A binder for the DUF5348 domain-containing protein from Blautia faces a mixed surface, where greasy side chains lie beside amides and a carboxylate. Covering the greasy ones is favorable, but polar groups that lose their water need new partners. The binder here is a nanobody of 115 residues.

Target sequence: MRNRREGILVCDTVNQGYDIRFGLEEYYGSLHCGSHFEVRVKGKWIPVRLELDLPDRWYLVGLSHVELNGLQARI

Starting nanobody: QVQLVESGGGLVQAGGSLRLSCAASGFTHPILIMAWYRQAPGKEREWVAAIAAAKGTTKYADSVKGRFTISRDNAKNTVYLQMNSLKPEDTAVYYCYVKARGVYWGQGTQVTVSA

Modelled complex:
Amino acid sequence: MRNRREGILVCDTVNQGYDIRFGLEEYYGSLHCGSHFEVRVKGKWIPVRLELDLPDRWYLVGLSHVELNGLQARI
Amino acid sequence: QVQLVESGGGLVQAGGSLRLSCAASGFTHPILIMAWYRQAPGKEREWVAAIAAAKGTTKYADSVKGRFTISRDNAKNTVYLQMNSLKPEDTAVYYCYVKARGVYWGQGTQVTVSA
């Protein structure tokens, strides 16, 4: 069973994608298409997959619409 | 170093065809999306067509659907735009776009469609 670590989903302007911030200077590392993790929605942890839609929109499979930057996440 | 080399632009009469090419090199991370954008004088840059590198899925702007075809040579990291039934309103600078770990733009190639 994976030991999941909690953080915040953040926009990674260097890589033009997303990352998870665990602390002040601590990051998971750039997420990629197909990355699996969980986000917190209405008090529950929901499994999601990060995907890239054409022409260049990042989204989470499992959520209808949401601003990705700032979501509570664990991986 | 990342390079995007576009070719195939030029002058063509309405109803004609052109094929644009963009050769991508120097990428150290997987390419996710290759696409074409265009910008006509006095207008904002607009998306034209895109192809997902892994799956080969394609998507087109409504204005070009049925006339333009995007394709990719996986072995060469080259994306193509076959433009058929060209209209004067297709006149623009066409830009190659690549999304990998970052986004990269080509210098653009002029396409001019005369009436």
């Amino acid at each position: 069973m994976r030991n999941r670590r909690e953080g915040i989903l953040v926009c990674d302007t260097v890589n033009q994608g997303y990352d998870i911030r665990f602390g002040l200077e601590e990051y998971y590392g750039s997420l990629h298409c197909g990355s699996h993790f969980e986000v917190r929605v209405k008090g529950k942890w929901i499994p999601v997959r990060l995907e890239l839609d054409l022409p260049d929109r990042w989204y989470l499979v499992g959520l209808s619409h949401v601003e990705l930057n700032g979501l509570q996440a664990r991986i | 170093q990342v390079q995007l080399v576009e070719s195939g632009g030029g002058l063509v009469q309405a109803g004609g065809s052109l094929r644009l090419s963009c050769a991508a090199s120097g990428f150290t991370h997987p390419i996710l999306i290759m696409a074409w954008y265009r910008q006509a004088p006095g207008k904002e840059r607009e998306w034209v067509a895109a192809i997902a590198a892994a799956k080969g899925t394609t998507k087109y702007a409504d204005s070009v659907k049925g006339r333009f075809t995007i394709s990719r040579d996986n072995a060469k990291n080259t994306v193509y735009l076959q433009m058929n039934s060209l209209k004067p309103e297709d006149t623009a600078v066409y830009y190659c776009y690549v999304k990998a770990r970052g986004v990269y733009w080509g210098q653009g190639t002029q396409v001019t469609v005369s009436a």

Residues are numbered sequentially along each chain, not by an antibody scheme. All structures and effects below come from computational prediction, and real binding may differ.

At the outset, the nanobody's CDR1 and CDR2 loops and framework Trp47 cover the target's Leu52, Leu54 and Pro55, while CDR3 meets Asn15, Gln16, Asp56 and Trp58. Each step makes substitutions in the working design, the best nanobody so far, and is judged against it.

## Step 1

What follows from A52G + T57Y + R101S, in CDR2 and CDR3?

Predicted affinity stays about the same. The binder's Ala52 and Thr57 only graze the target's Leu54. Gly52 has no stable contact, while the larger Tyr57 reaches the target's Cys33, Gly34 and Glu51. Ser101 keeps just a trace of Arg101's contact with target Asn15. The nanobody also shifts, gaining contacts at Leu54 and losing some at Leu52 and Pro55, so gains and losses may cancel. The starting nanobody remains the working design.

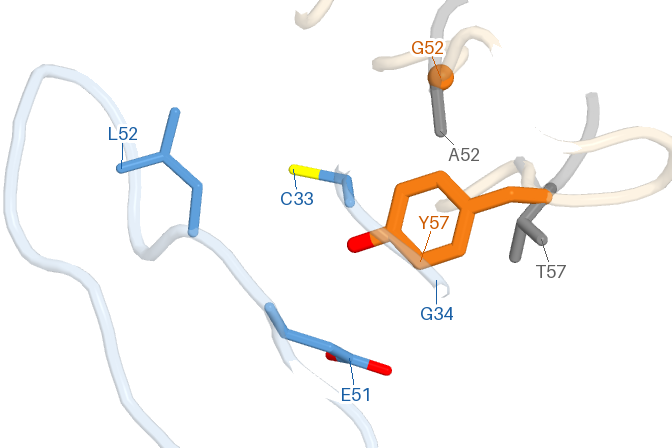
T57Y and A52G near target Cys33, Gly34, Glu51 and Leu52, with the old binder laid onto the new pose; old side chains are gray, new ones orange and target residues blue. In every panel, a dashed line is a polar contact in that particular model; the discussion ignores those that don't recur across predictions.

## Step 2

How does the design respond to A50V + Y97F?

Computed binding goes down, and the variant cannot be placed reliably on the target. In the working design, Ala50 of CDR2 rests against the target's Leu54 and Pro55, where a branched valine may not fit. Tyr97 of CDR3 hydrogen-bonds to target Asp56, and phenylalanine lacks the necessary hydroxyl. Either could be responsible, and neither is kept.

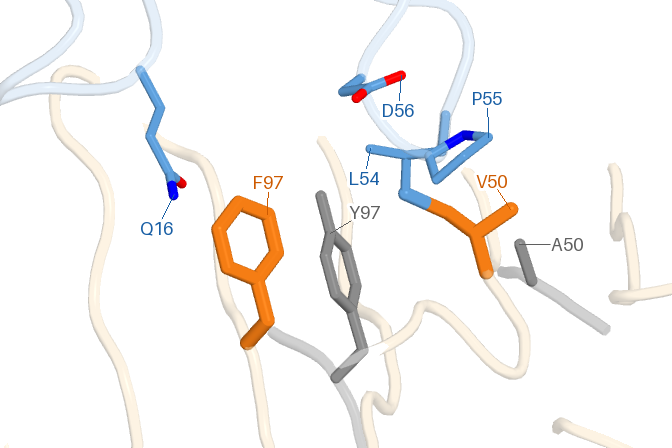
A50V and Y97F with target Gln16, Leu54, Pro55 and Asp56.

## Step 3

Leucine enters CDR2 and CDR3 in I51L + Y97L. With what result?

The pair is expected to reduce affinity and is dropped. No dependable pose emerges, so only the old contacts offer clues. The binder's Ile51 hardly reaches target Leu54, which makes the lost hydrogen bond between Tyr97 and target Asp56 the likelier cause. Leucine offers a carboxylate no polar partner.

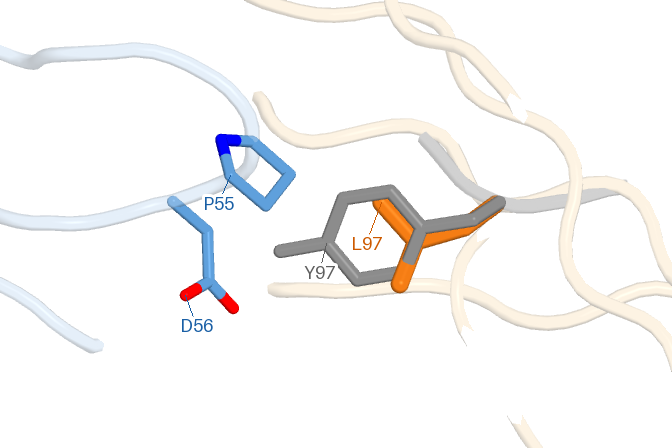
Y97L beside target Pro55 and Asp56, with the variant laid onto the earlier pose.

## Step 4

What does A52D + K99Y + R101T do to the interface?

The modelled interface deteriorates, and the binding position becomes uncertain. The binder's Lys99 hydrogen-bonds to the backbone of target Gln16 and lies against Leu52, Asp56 and Trp58. Tyrosine removes the positive charge there, threonine removes the one beside target Asn15, and Asp52 adds a negative charge near target Leu54. This shift may be unwelcome at a site containing Asp56. The working design stands.

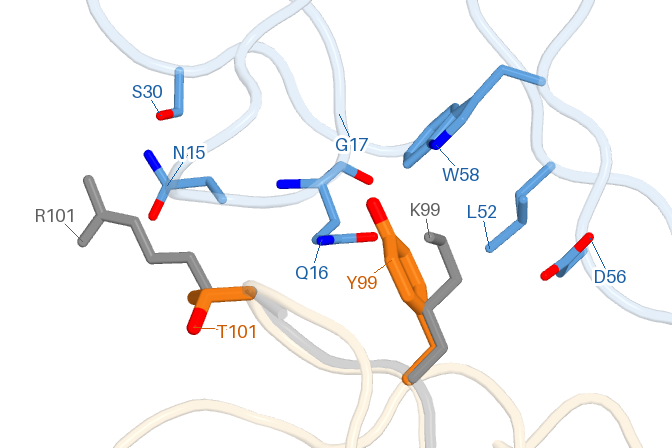
K99Y and R101T among target Asn15, Gln16, Leu52, Asp56 and Trp58, with the variant laid onto the earlier pose.

## Step 5

How does A52R + Y97F + A100M fare?

Predicted affinity decreases, with no trustworthy pose. The binder's Ala52 is at the fringe of target Leu54 and its Ala100 has no lasting contact, so neither has much grip to lose, though longer side chains could crowd their surroundings. Phe97 again cannot supply the hydrogen bond to target Asp56, a plausible cause shared with steps 2 and 3. Nothing is carried forward.

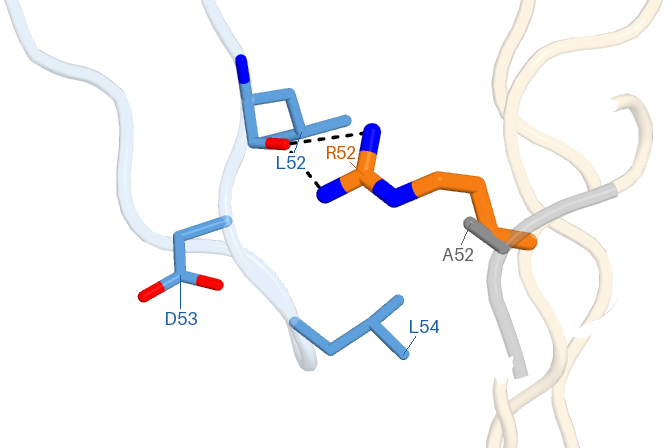
A52R near target Leu52, Asp53 and Leu54.

## Step 6

L32I + A52N + T57V alters CDR1 and CDR2. What happens?

Computed binding falls, and the nanobody finds no well-defined placement. Its Leu32 lies against target Leu52, and isoleucine keeps the greasy character in a different shape. The binder's Ala52 and Thr57 merely brush target Leu54. These contacts do not explain the loss, and the set is discarded.

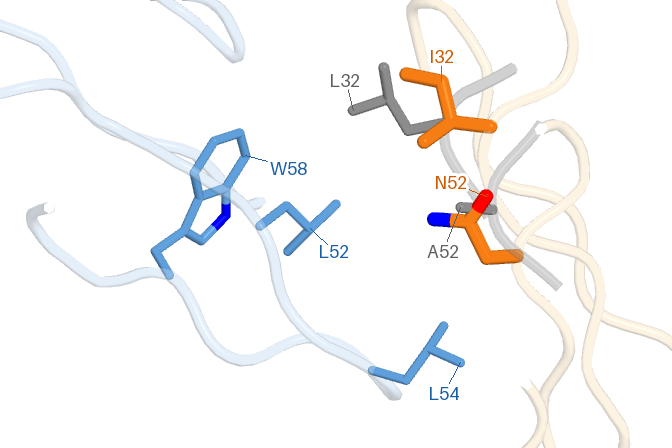
L32I and A52N with target Leu52, Leu54 and Trp58.

## Step 7

What is the effect of K59R + R101V + V103I?

These substitutions are expected to reduce affinity, and they leave the pose in doubt. Lys59 of CDR2 lies along target Leu54 and hydrogen-bonds to its backbone, an arrangement that arginine's broader tip may not reproduce. In CDR3, valine replaces the charged side chain against target Asn15, and isoleucine adds bulk against Gln16. The cause cannot be singled out, and none is retained.

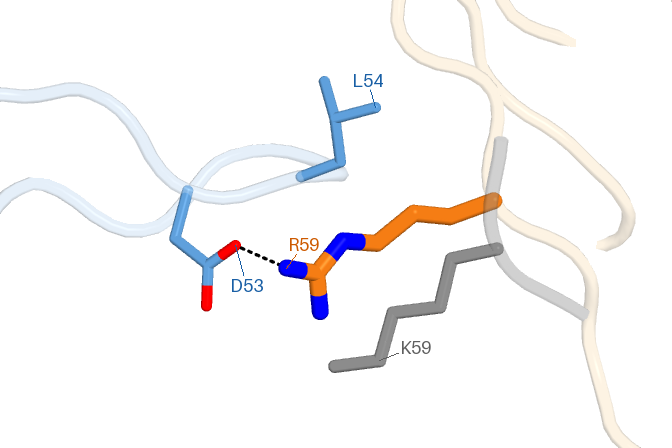
K59R beside target Asp53 and Leu54.

## Step 8

Where does L32I + I33R + Y97F lead?

The modelled interface deteriorates, with no credible placement, so the working design is unchanged. The binder's Leu32 meets target Leu52, and its Ile33 meets both Leu52 and Leu54. Arg33 would bring a charge onto this greasy patch, which is probably costly. Phe97 also gives up the hydrogen bond to target Asp56, so the blame cannot be divided.

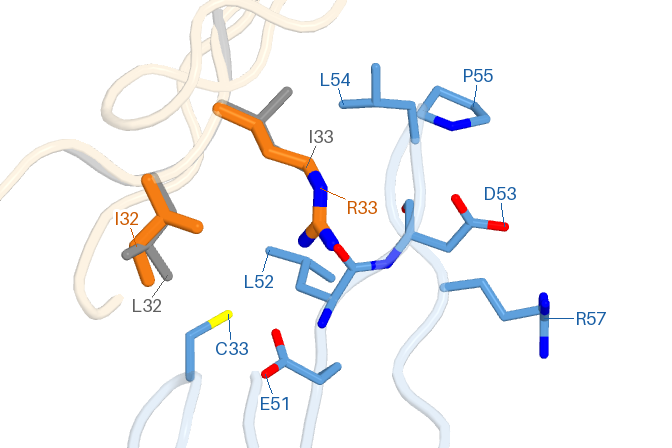
I33R and L32I near target Cys33, Leu52, Leu54 and Pro55, with the variant laid onto the earlier pose.

## Step 9

Both substitutions in K99R + V103P lie in CDR3. What do they bring?

Predicted affinity increases. Like the lysine, Arg99 touches target Leu52 and hydrogen-bonds to the Gln16 backbone. It also bonds to the Asn15 backbone and forms a salt bridge with Asp56, though the Trp58 contact drops out here. Arginine's forked tip can serve several acceptors at once, which likely suits this polar cluster. Pro103 touches target Asn15 as well as Gln16, and the binder's Ile33 picks up Pro55. The pair enters the working design.

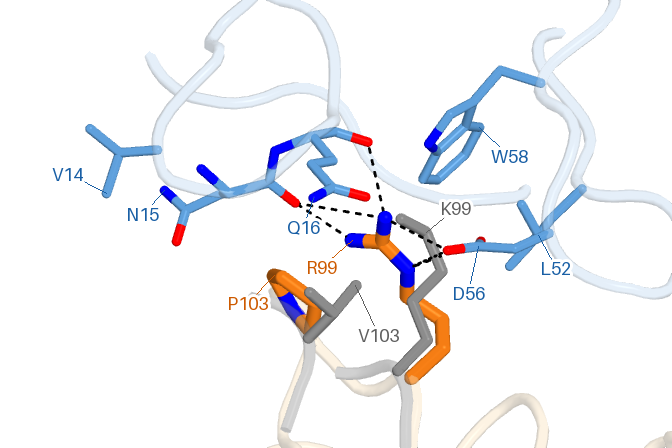
K99R and V103P with target Asn15, Gln16, Leu52, Asp56 and Trp58.

## Step 10

I33Y + A52M puts larger side chains in CDR1 and CDR2. How does the design do?

Computed binding goes down sharply, and no reliable pose remains. The binder's Ile33 sits against target Leu52, Leu54 and Pro55, where a tyrosine ring may be too big. Met52 could add crowding near Leu54, which alanine scarcely reaches. Both are set aside.

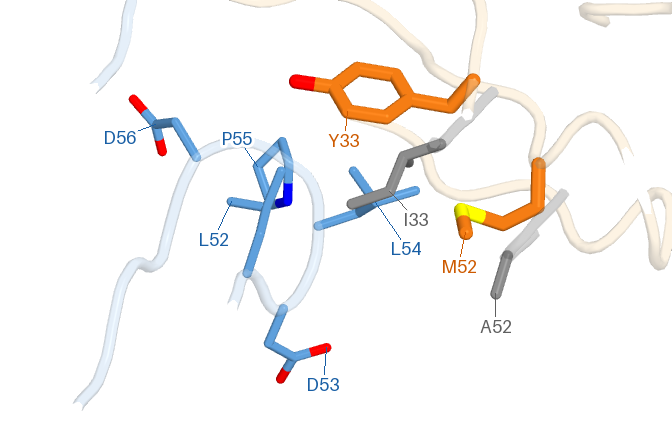
I33Y and A52M near target Leu52, Asp53, Leu54 and Pro55.

## Step 11

What comes of L32I + A52N + Y97R?

This combination is expected to enhance affinity, and it is adopted. Where Tyr97 gave target Asp56 a hydrogen bond, Arg97 forms a salt bridge with it and also hydrogen-bonds to Gln16. The binder's Ile32 touches target Cys33 and Leu52 only lightly, and Asn52 stays as marginal as the alanine. Those two also appeared in the discarded step 6, so Arg97 is the likeliest source of the gain, though it is not tested alone.

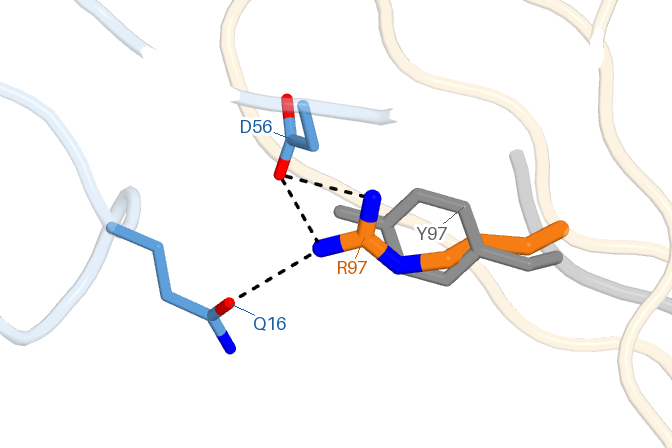
Y97R with target Gln16 and Asp56.

## Step 12

How does CDR3 take R99F + R101Y + P103N?

The modelled interface deteriorates badly, and the placement is no longer clear. By now the binder's Arg99 lies against target Leu52 and Trp58. Phenylalanine might suit those, but its ring can supply neither the Asp56 salt bridge nor the bonds to the Asn15 and Gln16 backbone. The binder's Arg101 has only faint contacts to lose, while Pro103 gives up its fit against Asn15 and Gln16. All three are dropped.

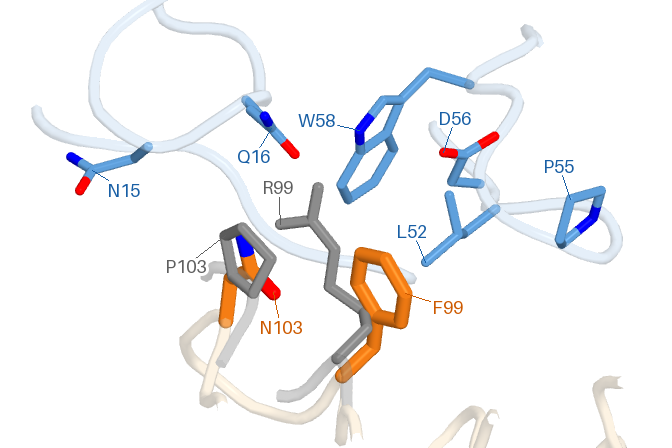
R99F and P103N among target Asn15, Gln16, Leu52, Asp56 and Trp58.

## Step 13

What does I51F + R97L + G102N change?

Predicted affinity decreases steeply, and the pose cannot be trusted. The binder's Ile51 and Gly102 only skim target Leu54 and Asn15 respectively, although larger residues could disturb their loops. Leu97 cannot replace arginine's salt bridge to target Asp56 or its hydrogen bond to Gln16. Every nonpolar residue tried at 97 accompanies a loss, which suggests that the position needs a hydrogen-bond donor. The working design holds.

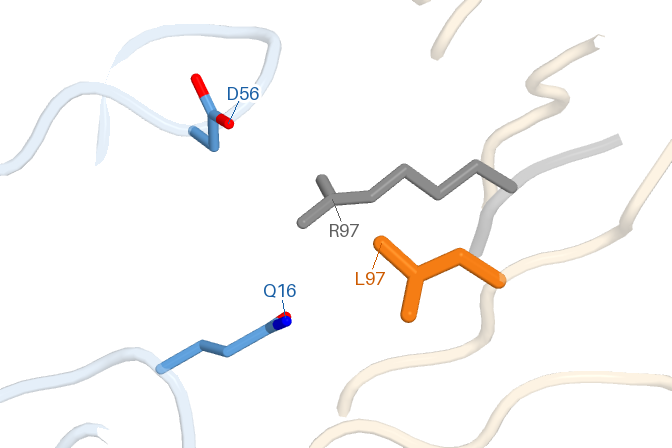
R97L beside target Gln16 and Asp56.

## Step 14

I32L + R99K + G102S restores two starting residues and adds a serine. What is the outcome?

Computed binding goes down by a large margin. Leu32 rests against target Leu52, Ser102 gains a hydrogen bond to Asn15, and Lys99 keeps the backbone bonds to Asn15 and Gln16. However, Lys99 loses the Asp56 salt bridge and the Trp58 contact. The binder's Arg97 also sits less closely on Asp56, and its Ile33 leaves Pro55. Together with step 9, this suggests that arginine's shape matters at 99 as well as its charge. The variant is not kept.

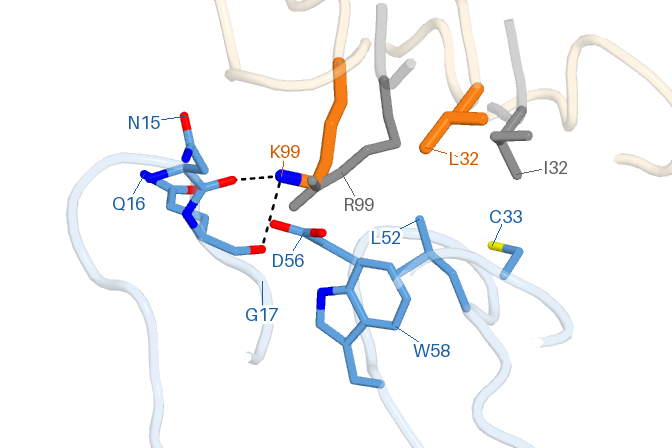
R99K and I32L with target Asn15, Gln16, Cys33, Leu52, Asp56 and Trp58.

## Step 15

H29G + A53V + P103V touches all three loops. How does it compare?

The modelled interface improves, and all three are carried forward. Binder positions 29 and 53 have no persistent target contact before or after. Val103 keeps target Gln16 but lets go of Asn15, and the binder's Ile33 loses Pro55. The contacts do not account for the gain, which may come from loop conformation. Proline is evidently not essential at 103.

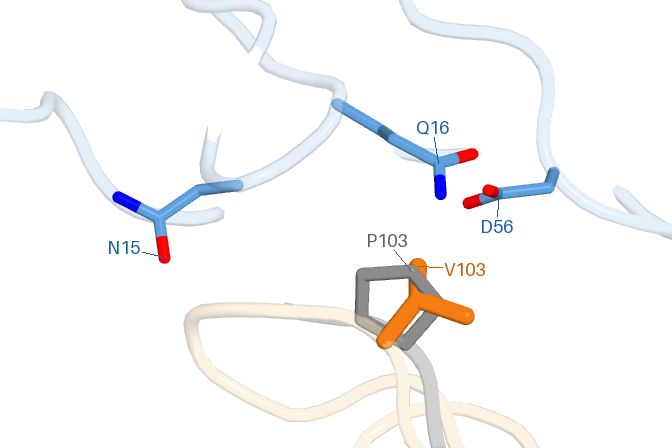
P103V near target Asn15, Gln16 and Asp56.

## Step 16

What results from I32M + R101K + V103L?

The set is expected to reduce affinity greatly, and it is dropped. The binder's Ile32 now rests on target Cys33 and Leu52, and Met32 extends this to His32 and Trp58. Lys101 settles against target Ser30, which arginine only grazed, and Leu103 keeps Gln16. Elsewhere, the binder's Lys55 gains a salt bridge to target Glu51, and Arg97 a hydrogen bond to the Pro55 backbone. These contacts do not explain the loss, a reminder that touching more of the target need not help.

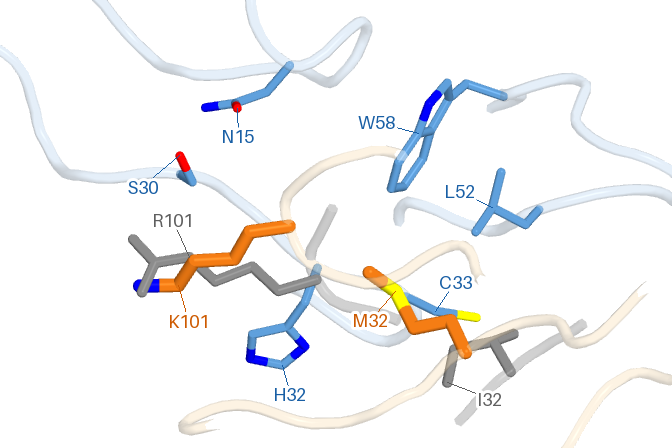
I32M and R101K with target Ser30, His32, Cys33, Leu52 and Trp58.

## What the predictions favor

The best design is the one from step 15, which differs from the start by H29G + L32I + A52N + A53V + Y97R + K99R. Its predicted affinity is far higher, and its interface is modelled with confidence.

Final nanobody: QVQLVESGGGLVQAGGSLRLSCAASGFTGPIIIMAWYRQAPGKEREWVAAINVAKGTTKYADSVKGRFTISRDNAKNTVYLQMNSLKPEDTAVYYCRVRARGVYWGQGTQVTVSA

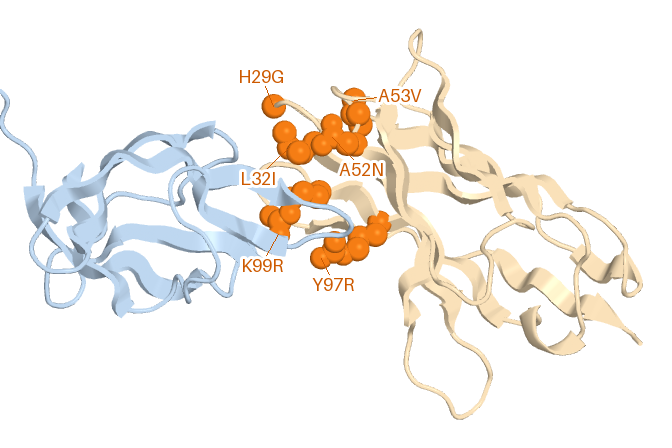
The final complex, with the target pale blue, the binder pale orange and the side chains that differ from the start as orange spheres.

On the polar side, the predictions favor arginine at binder positions 97 and 99. Both form salt bridges with target Asp56. Arg97 also hydrogen-bonds to Gln16, while Arg99 bonds to the Asn15 and Gln16 backbone and lies against Leu52 and Trp58. A compact Val103 rests on Gln16.

On the greasy side, they favor modest aliphatic side chains: Ile32 against target Cys33 and Leu52, Ile33 against Leu54, and Ala50 against Leu54 and Pro55. The binder's Trp47 and Lys59 complete the cover of Pro55 and Leu54 respectively.

Since the substitutions always come in groups, the warnings are inferences. The predictions argue against nonpolar residues at 97, aromatics or a return to lysine at 99, charge or a large ring at 33, and longer side chains chosen merely to add contacts.